# Side-chain replacements in a nanobody against a Ceetrepovirus tail assembly chaperone

The target, the Ceetrepovirus tail assembly chaperone: MAKFEDMLTKAQARAKASKKNKEPFVIEIEGETYSIDYPDAQAYLEMSTLDESEILQQMKVVFRNNPRAFNALMRSLAGQPAEVIEVVLDEMFAFWNDDSLAQPGKSKA

The starting nanobody, numbered sequentially along its chain: QLQLVESGGGLVQAGGSMRLSCAASRNIFLYRLGWHRQAPGKQRELVAKIRSTETDYADSVKGRFTISRDNTKNTVYLQMNSLKVEDTAVYYCAALHIITMDLYWGQGTQVTVSS

The two are predicted to dock like this:
Amino acid sequence: MAKFEDMLTKAQARAKASKKNKEPFVIEIEGETYSIDYPDAQAYLEMSTLDESEILQQMKVVFRNNPRAFNALMRSLAGQPAEVIEVVLDEMFAFWNDDSLAQPGKSKA
Amino acid sequence: QLQLVESGGGLVQAGGSMRLSCAASRNIFLYRLGWHRQAPGKQRELVAKIRSTETDYADSVKGRFTISRDNTKNTVYLQMNSLKVEDTAVYYCAALHIITMDLYWGQGTQVTVSS
Repeated sequence: MAKFEDMLTKAQARAKASKKNKEPFVIEIEGETYSIDYPDAQAYLEMSTLDESEILQQMKVVFRNNPRAFNALMRSLAGQPAEVIEVVLDEMFAFWNDDSLAQPGKSKA
Repeated sequence: QLQLVESGGGLVQAGGSMRLSCAASRNIFLYRLGWHRQAPGKQRELVAKIRSTETDYADSVKGRFTISRDNTKNTVYLQMNSLKVEDTAVYYCAALHIITMDLYWGQGTQVTVSS
């Protein structure tokens, strides 16, 4: 009989052995400070249902535990070039993730 | 899903130049893009990568290779100058989605530098 608790213990040990940064990302927008949590398992599962072109929906999943930050960001984008979105998201995910483009290539095939 | 198709490879004399292109099947906005290469019997290695604001190169190609992107054409380029025999490899285009961290690879294009 498989027990979820045993699977959870194994997964947590694997995650802890990882050197992955999971600290909250802190950003100041319009003079206010927001803390954005590293995406959890529910967020990753939700994102897996989205096409990579569905950027707004992916952002809503990433910010789901801090809607004030999401709203502040959306307001600050008004009148700005699209590159602002790329820079903000790239900075945020670079804070959490290693640059996998720098690693030896692993074919999906 | 995102598909990447490399082109522009072939045979070139040492000291020559070559430009590789990588056409993406979708908008490359929010992707980090890069070129890797794999010589026979060796591990695939990073050659160049480009983010929204910065480029980075392997030490072995600095000053000789230039990565660039054209988001309106969903295309990334690798300009290779002063080619050496040791640059001979299959060159792969790579794209990393900055949110999902999904990594996509092209099928590769052969570059052969003859002395």

All structures and effects of sequence changes described here were predicted by computation rather than measured.

## CDR1 and the target's acidic helix

The first mutant, F29L in CDR1, was predicted to be harmless. The binder's Phe29 had rested against target Ile55, Ala82, Ile85 and Glu86. Leucine kept Ala82 and Glu86 and reached Glu83, but left the isoleucines, suggesting that those hydrophobic contacts were dispensable here. With nothing gained overall, the starting nanobody remained the current lead.

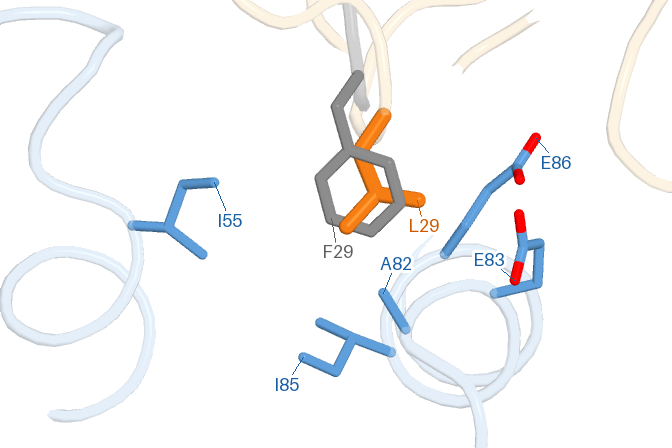
F29L near target Ile55, Ala82, Glu83, Ile85 and Glu86, with the old side chain gray, the new one orange and target residues blue. These views use one predicted model apiece and draw its polar contacts as dashes; some don't hold up in repeat predictions, and the text doesn't count them.

Combining R32Y in CDR1 with M101G in CDR3 was expected to reduce affinity severely. Binder Arg32 had formed a salt bridge with target Asp90, while binder Met101 lay against target Asn97. The mutant could not be placed reliably on the target, and this result alone could not apportion the blame.

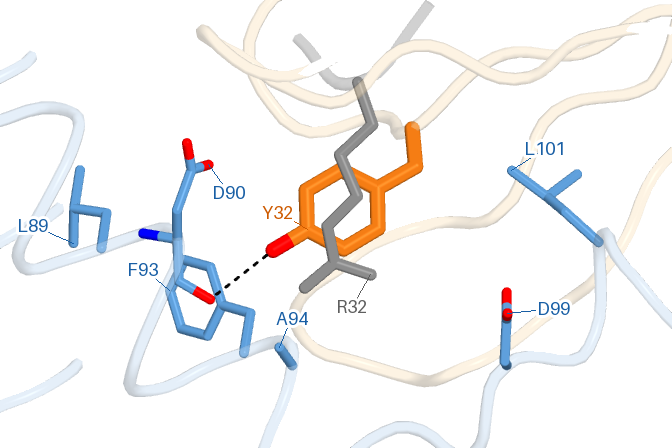
The R32Y site, with target Leu89, Asp90, Phe93, Ala94, Asp99 and Leu101.

R32I was predicted to be harmful. Isoleucine touched target Asp99 but could not reproduce the arginine's salt bridge to Asp90. The likely cost was putting a nonpolar group among carboxylates that had previously had a positive partner.

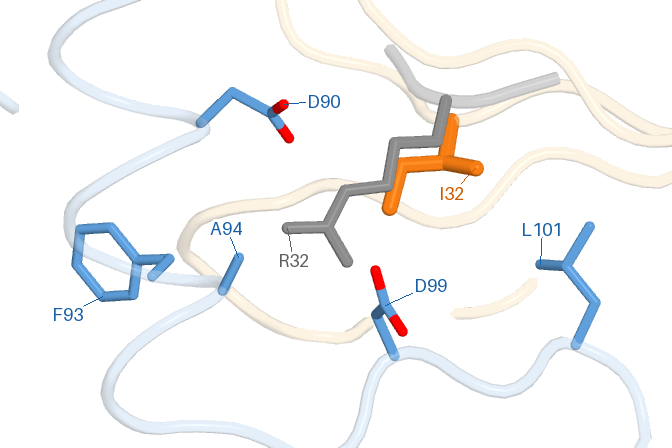
R32I beside target Asp90, Phe93, Ala94, Asp99 and Leu101.

With F29H, expected affinity was essentially unchanged. Histidine gave up the phenylalanine's contacts with target Ile55, Ala82 and Ile85, but stayed against Glu86 and hydrogen-bonded to it. Binder position 29 thus appeared to accept a polar ring too, though the replacement was not kept.

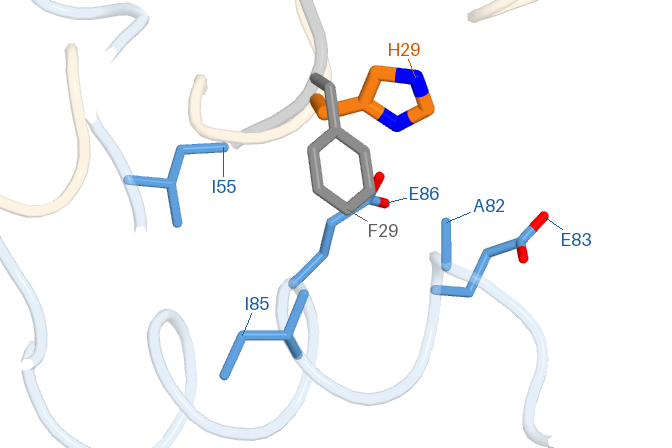
F29H among target Ile55, Ala82, Glu83, Ile85 and Glu86.

The CDR1 replacement L33I was predicted to be neutral and was also set aside. Both isomers only grazed target Leu101, so moving the side-chain branch probably mattered little. Binder Arg32 picked up a salt bridge to target Asp99, without a net benefit.

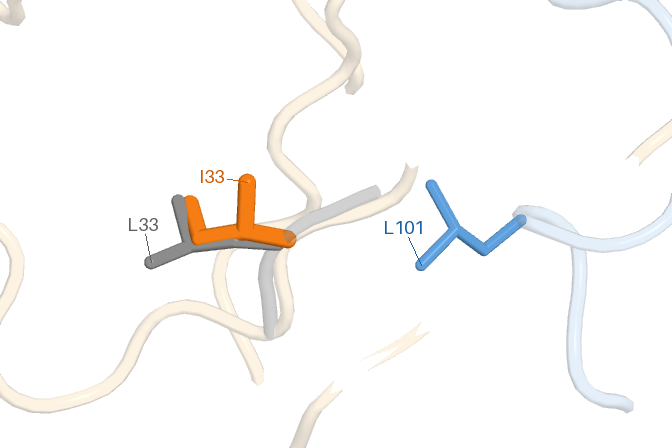
L33I next to target Leu101.

## CDR2 and the neighboring carboxylates

Together, F29A and the CDR2 replacement K49H were expected to reduce affinity. Of the phenylalanine's target partners, alanine retained only Glu86. At binder position 49, the lysine's salt bridge to target Asp99 gave way to a histidine hydrogen bond, plus contact with target Leu101. Lost bulk, lost charge or both could have been responsible.

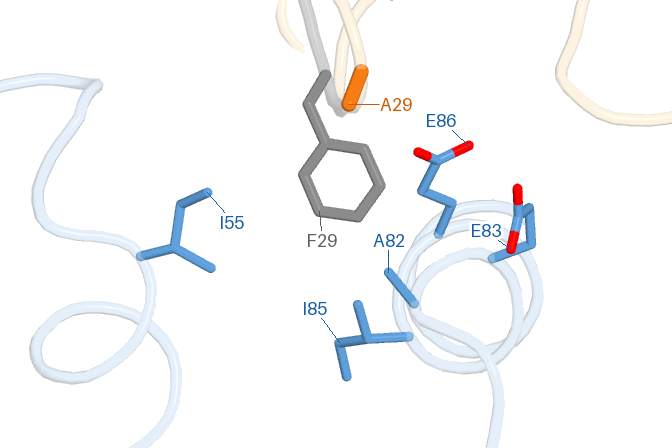
F29A with target Ile55, Ala82, Glu83, Ile85 and Glu86.

S52K, in CDR2, was predicted to be very harmful. The serine had sat against target Glu86, whereas the lysine mutant had no trustworthy modelled binding arrangement. A positive charge would seem to suit this acidic helix, and the contacts did not explain why it fared so badly.

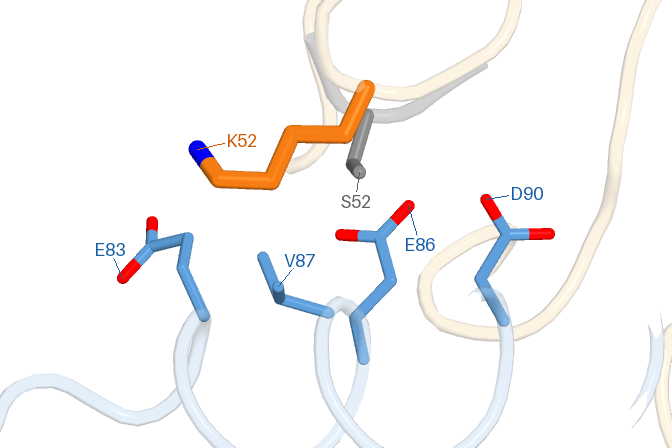
The S52K site, with target Glu83, Glu86, Val87 and Asp90.

## CDR3 between target Glu52 and Leu101

On its own, M101G caused a large drop in expected affinity. It removed the binder side chain that had leaned on target Asn97, and the complex could no longer be modelled with confidence. This replacement was therefore sufficient for a loss like that of the earlier double mutant. Glycine may have both removed packing and made CDR3 too flexible.

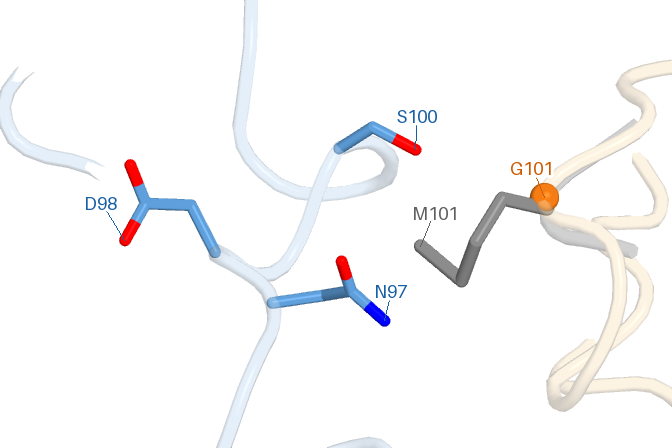
M101G laid onto the earlier design's pose, near target Asn97, Asp98 and Ser100.

H97Y, in CDR3, was expected to enhance affinity. Like the histidine, tyrosine lay against target Glu52 and hydrogen-bonded to its backbone. The longer side chain also reached target Gln58, adding packing and a hydrogen bond that plausibly explained the gain. Elsewhere, binder Arg32 paired with target Asp99, and binder Asp102 came close to the similarly charged target Glu52. This mutant became the current lead.

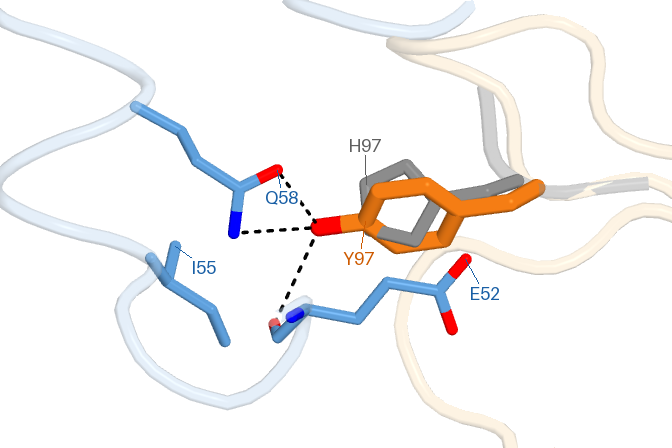
H97Y alongside target Glu52, Ile55 and Gln58.

Next door, L96A was predicted to be harmless. In the current lead, binder Leu96 only brushed target Asp99, Ser100 and Leu101, while alanine settled against Leu101. Some peripheral contacts formed and others disappeared. A large side chain seemed unnecessary here, but alanine offered no advantage, so leucine stayed.

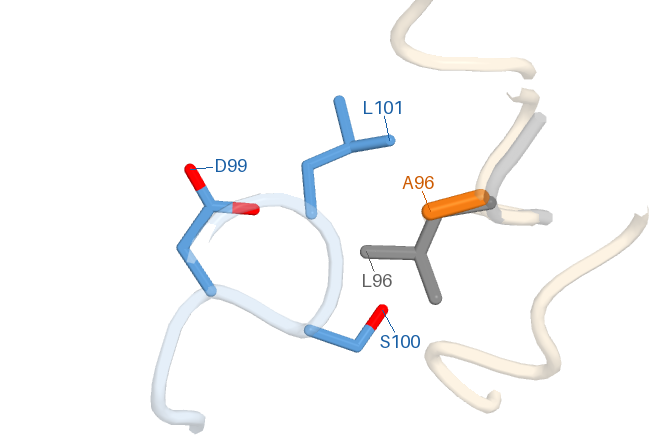
L96A facing target Asp99, Ser100 and Leu101.

The CDR3 pair M101Q and D102N was predicted to be helpful. Glutamine preserved the methionine's contact with target Asn97. Asparagine replaced a negative charge near target Glu52 with a neutral amide that hydrogen-bonded to it, and binder Thr100 and Tyr104 also gained contacts with that glutamate. Relief of charge repulsion was an attractive explanation, although neither replacement was tested alone. Both joined H97Y in the current lead.

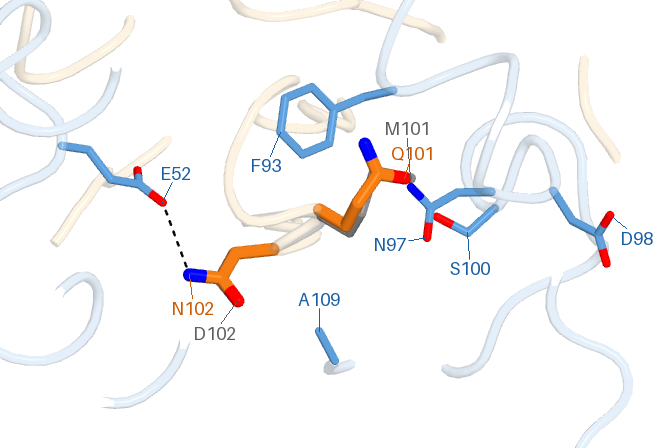
M101Q and D102N, with target residues including Glu52, Phe93, Asn97 and Asp98.

## Around target Asp90, Asp99 and Leu101

R32Y, now made alone in the current lead, was expected to reduce affinity. The arginine had formed salt bridges with target Asp90 and Asp99; tyrosine touched and hydrogen-bonded to Asp90 only. As with isoleucine, a neutral side chain seemed a poor substitute for a cation between these aspartates.

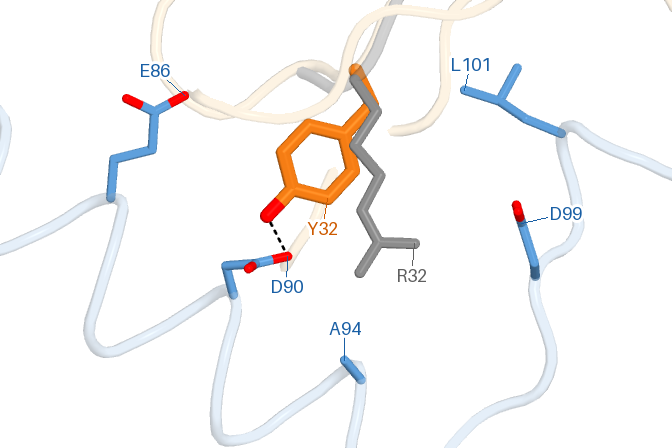
R32Y amid target Glu86, Asp90, Ala94, Asp99 and Leu101.

A mutant carrying S52H in CDR2 and Y104R in CDR3 left predicted affinity about where it was. Serine had scarcely reached target Glu83 and Glu86, whereas histidine contacted Glu86, Val87 and Asp90 and hydrogen-bonded to Asp90. Arginine replaced the tyrosine's hydrogen bond and packing at target Glu52 with a salt bridge, but binder Thr100 and Asn102 lost their hydrogen bonds to that residue. Gains and losses may have cancelled, and the pair was not carried forward.

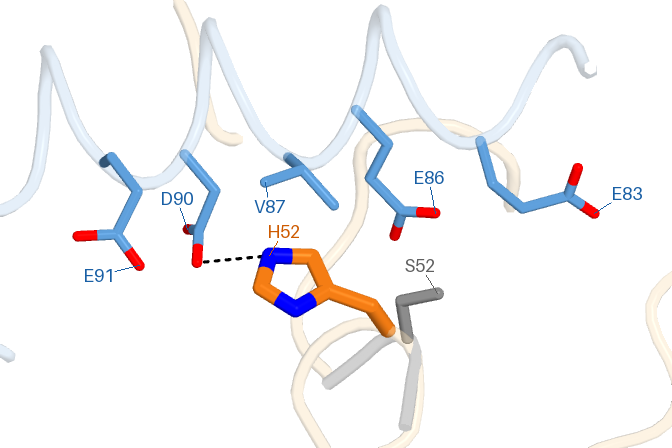
S52H beside target Glu83, Glu86, Val87, Asp90 and Glu91.

The CDR3 replacement L96I was predicted to be harmful. Either isomer rested on target Leu101, but with isoleucine present, binder Leu103 lost its contact with that residue while binder His36 gained one. Since alanine had been tolerated in an earlier lead, the trouble may have been branching close to the backbone, which could disturb neighboring side chains.

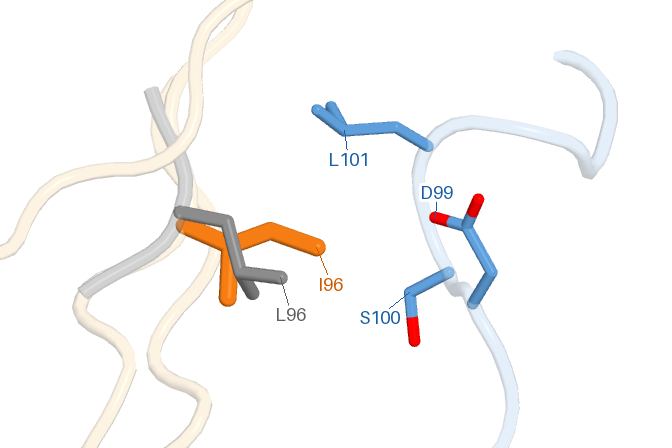
L96I near target Asp99, Ser100 and Leu101.

Expected affinity fell when G34A in CDR1 was combined with S52D in CDR2. Alanine pressed against target Leu101, which glycine had hardly reached, and aspartate put a negative charge near target Glu86, where serine had made little contact. Binder Arg32 also lost its bridge to target Asp99, and binder Leu103 came away from target Leu101. Repulsion and crowding were both plausible causes, but could not be separated.

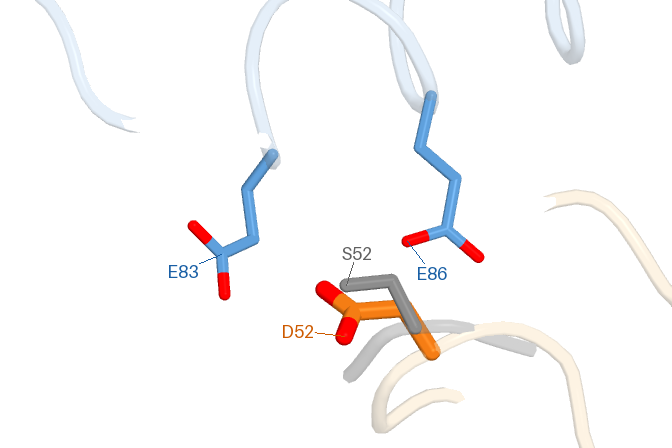
S52D opposite target Glu83 and Glu86.

## CDR1 and the hydrophobic patch at target Ile55

L30M, in CDR1, was expected to enhance affinity, and it was kept. Methionine contacted the same target residues as leucine: Ile55, Ile85, Glu86 and Leu89. The only addition was between binder Ile98 and target Glu86, so the contacts did little to explain the gain. A flexible, unbranched side chain may simply have fitted this largely nonpolar patch more closely.

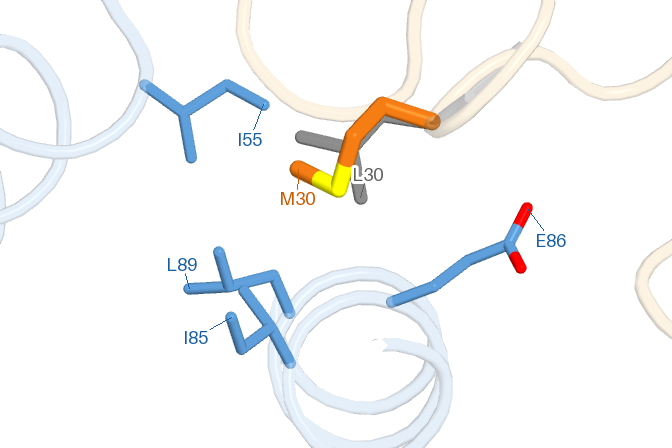
L30M against target Ile55, Ile85, Glu86 and Leu89.

## The whole interface

The best design carried L30M, H97Y, M101Q and D102N, and was predicted to bind far better than the starting nanobody, with a confidently modelled interface.

Its sequence: QLQLVESGGGLVQAGGSMRLSCAASRNIFMYRLGWHRQAPGKQRELVAKIRSTETDYADSVKGRFTISRDNTKNTVYLQMNSLKVEDTAVYYCAALYIITQNLYWGQGTQVTVSS

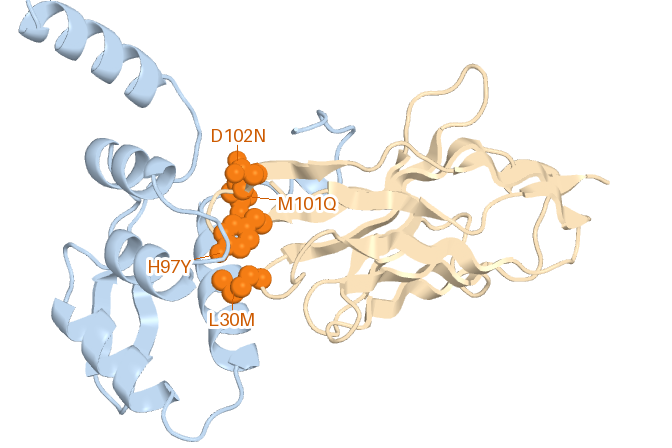
The final complex, with the target pale blue, the binder pale orange and side chains that differ from the start shown as orange spheres.

The predictions favored a binder that paired the target's acidic residues with well-placed positive charges. Binder Arg32, between target Asp90 and Asp99, had the clearest support. Binder Arg26, Lys49 and Arg51 also formed salt bridges, though none was tested alone. Nonpolar packing came from binder Met30, preferred over leucine on the patch around target Ile55 and Leu89, and from the untested binder Ile98 and Ile99.

In CDR3, the predictions favored neutral hydrogen-bonding groups around target Glu52: tyrosine at binder position 97, long enough to reach target Gln58, and asparagine at 102 together with glutamine at 101. Binder position 29 was more forgiving, accepting leucine or histidine, and position 96 accepted leucine or alanine.

The binder replacements to avoid, by these predictions, were isoleucine or tyrosine at 32, glycine at 101, isoleucine at 96 and lysine at 52, along with the pairs F29A with K49H and G34A with S52D. Even on this acidic surface, extra positive charge was no guarantee of better predicted affinity.